The target is angiopoietin-4-like isoform X1 from the ananassae subgroup, possibly a single domain of it. Its binding site centres on largely hydrophobic strands, bordered by loops and helices.

Target sequence: MSKTKTEAQTEALTDRCRPTSNGAFEVQDIQIPNTESFKVVCRSSKILASDLMMVYRKPFNSKEFNRTLEQYTSGFGNVSTIQTRGFFIGLERLHLLTNKNPHELIIFVYPSGKLKEIRCDNFVLGSKSEGYIVKTLSECSADSSILSQGLKFATFDLNDENSHRNKAHKWGFGWWIDSGCVL

The binder is a 63-residue miniprotein with two helices followed by a strand.

Starting sequence: RRKATKEELSELKKEIMEANRGEMEEYDKLIKEMEDDDDDDEEERRRRRARFLLIFLILKSIN

The two are predicted to dock like this:
């Protein structure tokens, strides 16, 4: 129980990914102020001097994503560089990160056999009391069809206005869902 | 700066495609099997497919 203090002198944890070796994916510990540290998958580019943080990775047909609101709030899954393993850092962490400073959102989605990439310049997630609403999602390179500003997060155990609602049950994973939305 | 981001994302896209190639084949086969049920409208088909989607979200800090 004694090694953690020594590391704090050389590299203090921040809420940003650090550069990765040769632009590879790496698991890193990060810390949002006043919260416990947690693991994310990071990747950097020396051209951009930028940090990419993978916060959500759902592989094909993952039953492990049929999780409760509590699990989605706090995060779940094994954070690793193995891309066929799923994880989510949690809605609360995503809310805190996107409210602390500006972030772009990059979405990869595989519909109909073609990997689609969407880049949005502004992404802000609302608080728990706001239903983790997509508060801002703007200046996107294309329509993602899966994520829109104004959508609130839903899980199978969320039983609010339910007759219109529990599409998370039908889809088999939690997501920002609208009545009548195609995702 | 937007161009440099595009180049980096192209490389990331290739890595995701390569790492998931086998499961993409399984997914494509599953979708074909679902398409053989022509009783549902297009909206309902999209809802059934949603649970099988691969989805990655990546943040980039602007500062």
């Amino acid at each position: 129980m004694s090694k953690t203090k020594t590391e704090a002198q050389t590299e203090a944890l921040t809420d940003r990914c650090r550069p990765t070796s040769n632009g590879a994916f790496e698991v890193q510990d990060i810390q949002i102020p006043n919260t416990e540290s947690f693991k994310v998958v990071c990747r950097s580019s020396k051209i951009l001097a930028s940090d990419l943080m993978m916060v959500y990775r759902k592989p094909f047909n993952s039953k492990e994503f049929n999780r409760t609101l509590e699990q989605y709030t706090s995060g779940f899954g094994n954070v690793s560089t193995i891309q066929t393993r799923g994880f989510f850092i949690g809605l609360e962490r995503l809310h805190l990160l996107t409210n602390k400073n500006p972030h772009e959102l990059i979405i990869f989605v595989y519909p109909s056999g073609k990997l689609k990439e969407i880049r949005c310049d502004n992404f802000v997630l609302g608080s728990k009391s706001e239903g983790y609403i997509v508060k801002t999602l703007s200046e996107c390179s294309a329509d993602s069809s899966i994520l829109s500003q104004g959508l609130k997060f839903a899980t199978f155990d969320l039983n609010d206005e339910n007759s219109h609602r529990n599409k998370a049950h039908k889809w088999g994973f939690g997501w920002w869902i609208d009545s009548g939305c195609v995702l | 700066r937007r161009k440099a981001t595009k180049e980096e994302l192209s490389e990331l896209k290739k890595e995701i495609m390569e790492a998931n190639r086998g499961e993409m084949e399984e997914y494509d086969k599953l979708i074909k099997e679902m398409e053989d049920d022509d009783d549902d409208d297009e909206e309902e088909r999209r809802r059934r497919r949603a649970r099988f989607l691969l989805i990655f979200l990546i943040l980039k800090s602007i500062n």

All structures and outcomes here are computed, not measured in the lab. Each candidate adds mutations to the baseline, the best binder so far.

## Candidate 1

Problem: Binder L12 touches target F25, R43 and F108, and binder D28 hydrogen-bonds to target Y110. Binder L57 and I58 pair with target strands. Would the L12Y, D28Y, L57I, I58M variant be predicted to bind less well than the baseline?

Solution: Yes, far less well. Binder Y12 loses target F25 and F108, while binder I57 loses target I107 and W176. Both leucine sites may be sensitive to shape, though neither mutation is isolated.

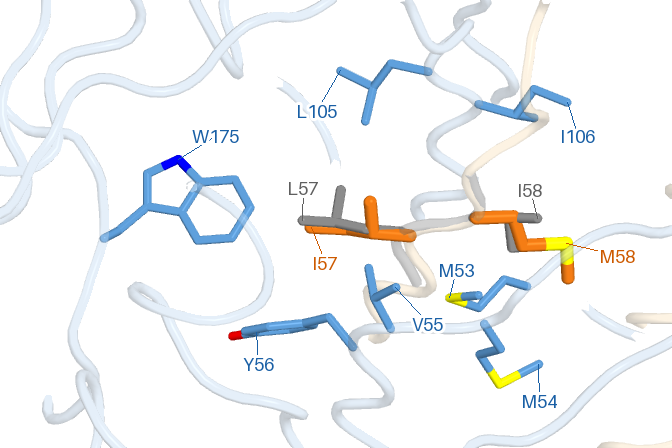
L57I and I58M near target Y56, I106 and W175, with old side chains gray, new ones orange and target residues blue. Throughout, dashed lines are the polar contacts of just the one model drawn; some don't hold up in repeat predictions, and the text doesn't count them.

## Candidate 2

Problem: Binder E43, in the second helix, grazes target G180. Binder L57 nestles among target Y56, L105, I107, W175 and W176. Do E43N and L57R sacrifice predicted binding strength?

Solution: Yes, they do. The binder shifts, and its R57 lies against target L52 and forms a salt bridge with target E104. The hydrophobic pocket probably cannot accommodate a charge.

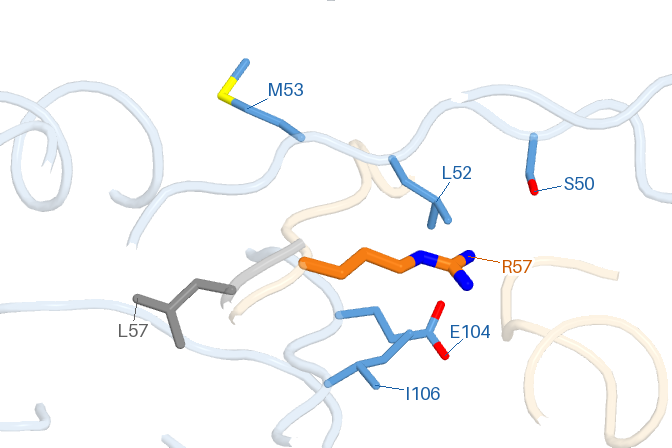
L57R near target L52 and E104, with the old binder overlaid on the new pose.

## Candidate 3

Problem: Binder A4 brushes target L48, binder E23 and L54 both touch target F60, and binder I62 bonds to the backbone of target P102. Are A4R, E23D, L54V and I62S a predicted gain in affinity?

Solution: No, they reduce it. Binder S62 loses that bond and most of its packing, and binder D23 no longer reaches target T84. Shorter side chains may cover these surfaces less well.

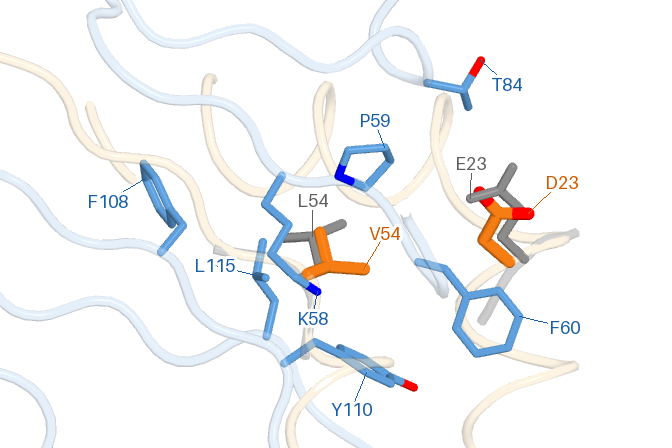
L54V and E23D near target P59, F60 and T84.

## Candidate 4

Problem: On the binder's first helix, M17 touches target L115 and D28 hydrogen-bonds to target Y110. Is predicted binding gained or reduced with M17Y and D28A?

Solution: Neither; it is about unchanged, and the baseline stays. Both contacts fade, while binder M24 reaches target L115. The original interactions seem dispensable or readily offset.

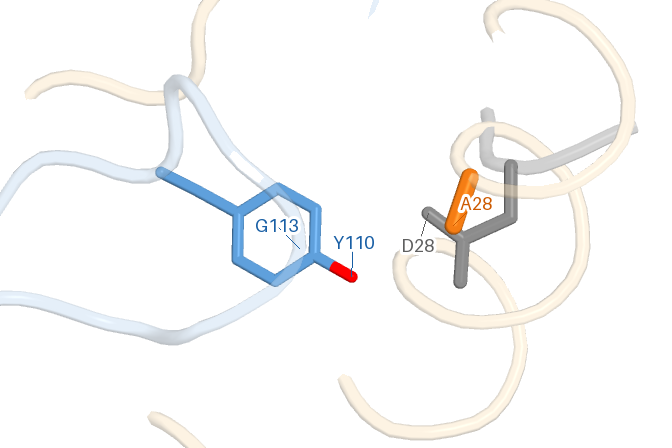
D28A near target Y110 and G113.

## Candidate 5

Problem: Binder E15, in the first helix, forms a salt bridge with target R43, while binder E43 skims target G180. Would the E15K, E43P variant be expected to bind less well?

Solution: No, about as well, and it is not kept. Binder K15 gives up the bridge, and binder P43 has no lasting contact. The bridge may matter little, or a new backbone bond from binder S61 to target D51 may compensate.

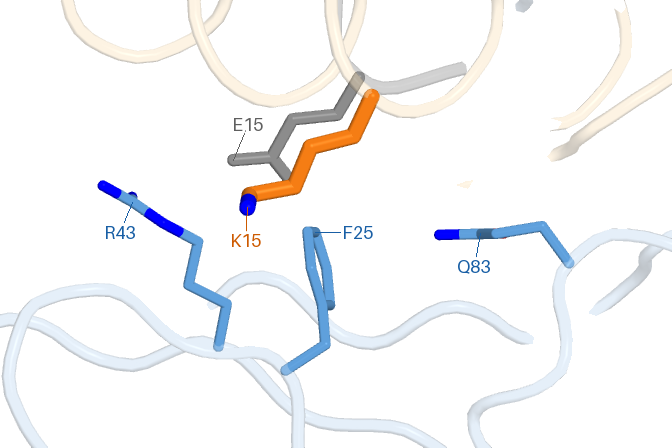
E15K near target F25 and R43.

## Candidate 6

Problem: In the strand, binder I58 touches target L52, M54, I106 and F108, and binder S61 hydrogen-bonds to target R16. Do I58L and S61N sacrifice modelled binding strength?

Solution: No, it improves, and both enter the baseline. Binder L58 keeps its backbone pairing and still touches target M54 and F108. Binder N61 rests against target R16 and H103. The strand may sit more comfortably, through either mutation.

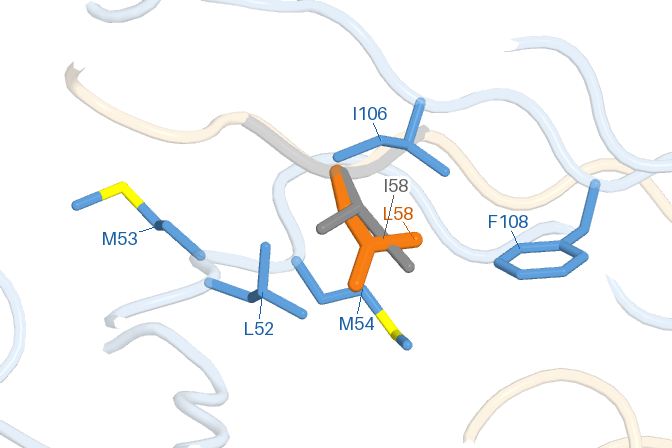
I58L near target M54, I106 and F108.

## Candidate 7

Problem: Binder R2 touches target L48, binder R51 hydrogen-bonds to target K58 and N61, and binder I62 meets target P102. Do R2Q, R51K and I62L raise predicted affinity?

Solution: No, it is about unchanged, so the baseline stands. Binder Q2 loses steady contact, but binder K51 and L62 retain their backbone bonds, which may explain why these two conservative swaps are tolerated.

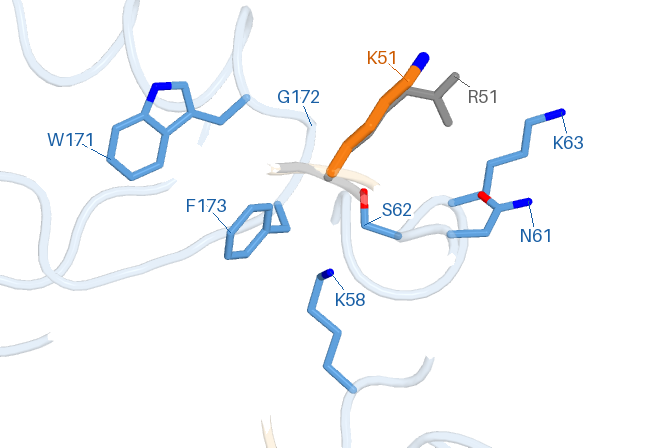
R51K near target K58, N61 and W171.

## Candidate 8

Problem: In the binder's loops, R2 touches target L48, A4 bonds through its backbone to target E104, and L54 lies against target F60. Is computed binding gained or reduced with R2F, A4K and L54K?

Solution: Greatly reduced. Binder K54 keeps its contacts and adds target P59, but binder F2 and K4 lose their hold, and binder K3 loses its salt bridge to target D121. A loosened N-terminus may contribute.

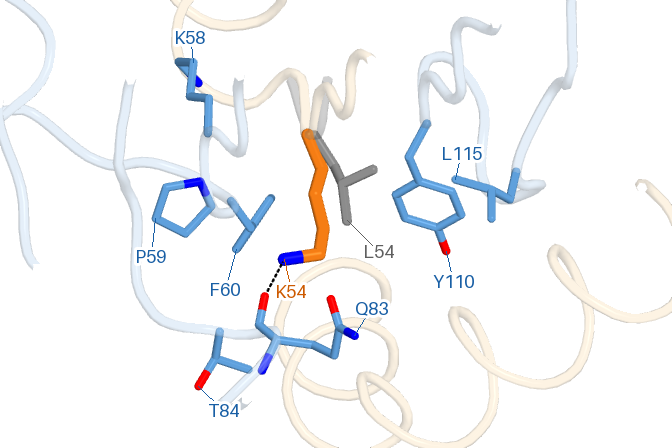
L54K near target P59, F60 and Y110.

## Candidate 9

Problem: Binder E8 hydrogen-bonds to target S50, and binder L12 touches target F25 and F108. Binder I55 and L57 both contact target Y56 and W175. Would the E8Y, L12A, I55F, L57S variant be predicted to bind less well?

Solution: Yes, far less well. Binder Y8 and F55 find packing partners, but binder A12 scarcely reaches the target and binder S57 keeps only backbone bonds. Lost hydrophobic packing is the likely cause.

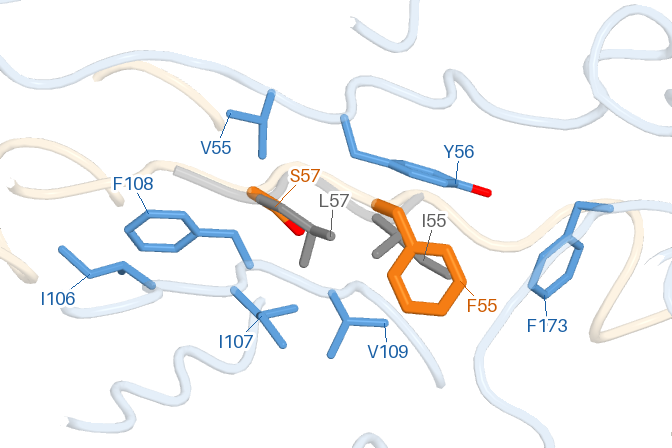
I55F and L57S near target Y56, I107 and F173.

## Candidate 10

Problem: Binder A50 touches target W171 and F173, binder R51 bonds to target K58 and N61, and binder L57 occupies the pocket by target W175. Are A50M, R51Y and L57Y an expected gain in affinity?

Solution: No, they reduce it. The binder shifts, its M50 and Y51 make only glancing contact, and its Y57 moves to target F25, L52, M54 and F108. Tyrosine may be too large for the original pocket.

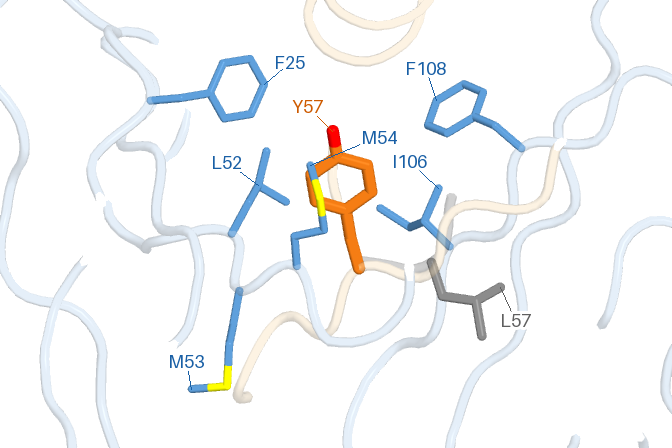
L57Y near target F25, M54 and F108, with the old binder overlaid on the new pose.

## Candidate 11

Problem: Binder T5 touches target L48, binder L9 meets target I106 and R119, and binder E43 grazes target K167. Binder K13 bonds to target E117 and the backbone of target L115. Do T5V, L9F, K13I and E43R sacrifice predicted strength?

Solution: Yes, they do. Binder F9 makes broader contact, but binder I13 can form neither the salt bridge nor the hydrogen bond. Extra packing apparently fails to repay polar interactions lost here and near the binder's N-terminus.

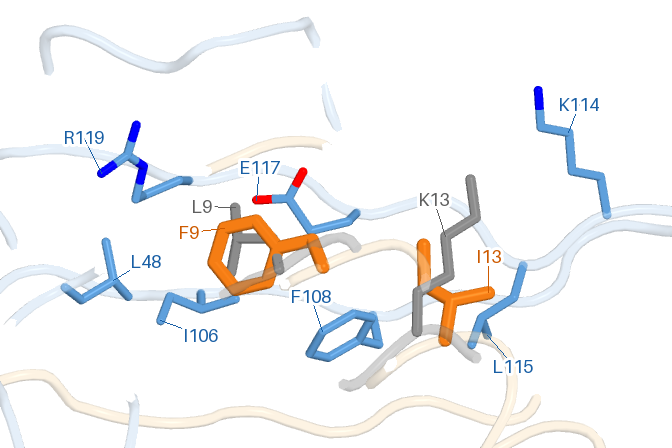
L9F and K13I near target F108, L115 and E117.

## Candidate 12

Problem: Binder R2 touches target L48, binder L54 meets target F60, and binder L57 fills its hydrophobic pocket. Is modelled binding gained or reduced with R2F, L54N and L57I?

Solution: Reduced. Binder N54 adds a hydrogen bond to the backbone of target F60, but binder I57 loses target L105, I107 and W176. As in candidate 1, isoleucine's branching near the backbone may fit poorly.

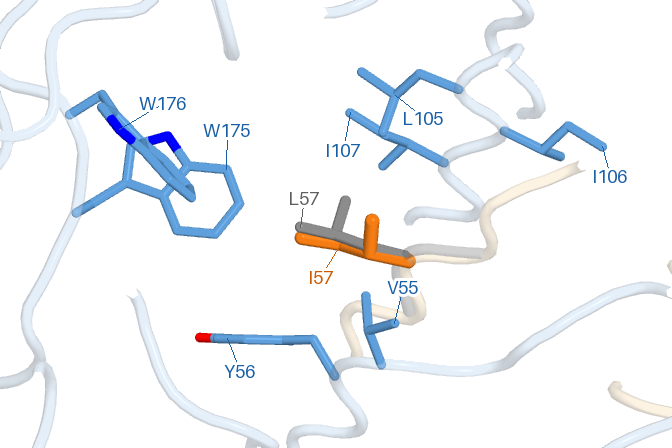
L57I near target L105, I107, W175 and W176.

## Candidate 13

Problem: Binder L9 touches target I106 and R119, and binder M24 and L54 both contact target F60 and Y110. Would the L9V, M24F, L54P variant be expected to bind less well?

Solution: No, it is predicted to bind better and becomes the baseline. Binder V9 reaches target F108, and binder F24 lies against target Y110 and L115. Binder P54 keeps its backbone bond to target Y110 and now rests against it too. Proline may steady the loop, though the mutations cannot be separated.

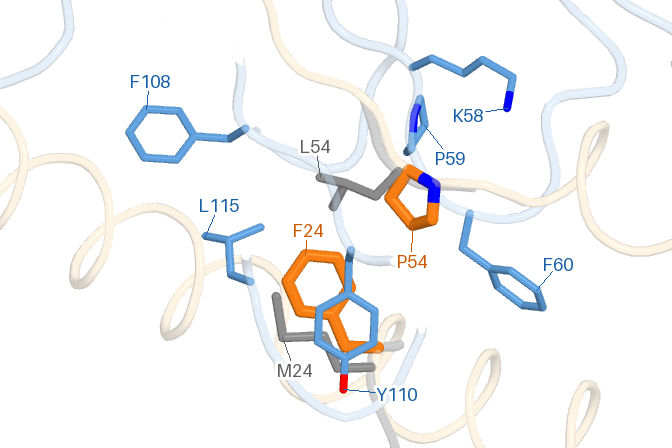
L54P and M24F near target F60, Y110 and L115.

## Candidate 14

Problem: Binder R1 grazes target R16, and the backbone of binder A4 bonds to target E104 and R119. Binder R51 bonds to target K58, and binder F52 touches target F60 and N61. Do R1H, A4G, R51N and F52D sacrifice computed strength?

Solution: Yes, a great deal. Binder H1 gains target D121 and binder N51 keeps its bond, but binder G4 loses its bonds and binder D52 loses target N61. Flexible glycine may unsettle the N-terminus, and aspartate may suit target F60 poorly.

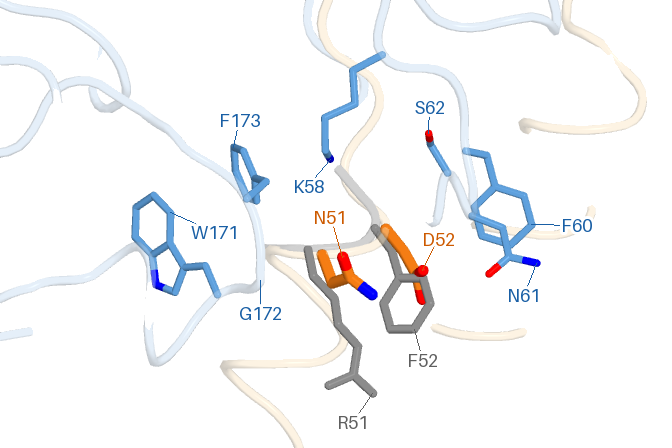
R51N and F52D near target K58, F60 and N61.

## Candidate 15

Problem: Binder E23 and F52 touch target F60, while binder R47 and A50 lie against target W171. Are E23Q, R47N, A50I and F52A a predicted gain in affinity?

Solution: Yes, it improves, and all are kept. Binder Q23, N47 and A52 hydrogen-bond to target F60, W171 and N61, respectively. Binder I50 spans target W171, F173 and L183. Neutral polar groups and fuller packing plausibly suit these aromatic patches, though no single mutation can take the credit.

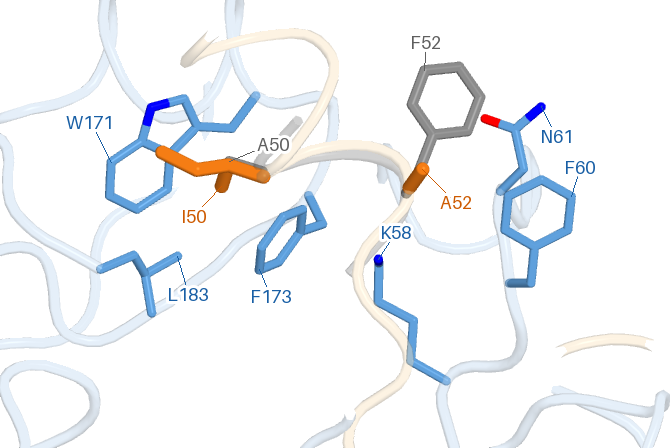
A50I and F52A near target F60, N61, W171 and F173.

## What the target wants

Candidate 15 is the best design overall, with a confidently modelled interface and far better predicted binding than the start. It carries L9V, E23Q, M24F, R47N, A50I, F52A, L54P, I58L and S61N.

Final sequence: RRKATKEEVSELKKEIMEANRGQFEEYDKLIKEMEDDDDDDEEERRNRRIRALPIFLLLKNIN

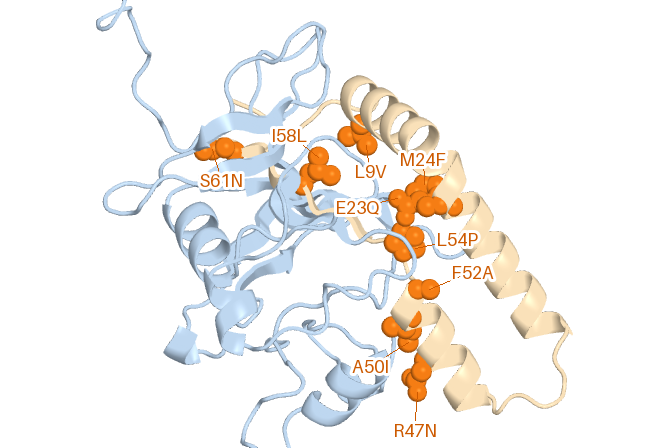
The final complex, with the target pale blue, the binder pale orange and side chains that differ from the start as orange spheres.

The predictions favor a binder strand that pairs with the target's backbone and offers hydrophobic side chains at positions 55 to 59, especially leucine at 57. On the first helix, they favor L12 against target F25 and F108, and K13 bridging to target E117.

Around target F60 and Y110, the favored binder combination is neutral Q23, aromatic F24, small A52 and rigid P54. Near target W171, it is polar N47 with hydrophobic I50.

Because the mutations come in groups, the cautions are inferences. The predictions argue against replacing binder L57, even with isoleucine, resizing binder L12, placing an acid at binder position 52, or giving up the polar contacts of binder K13 and the N-terminal loop.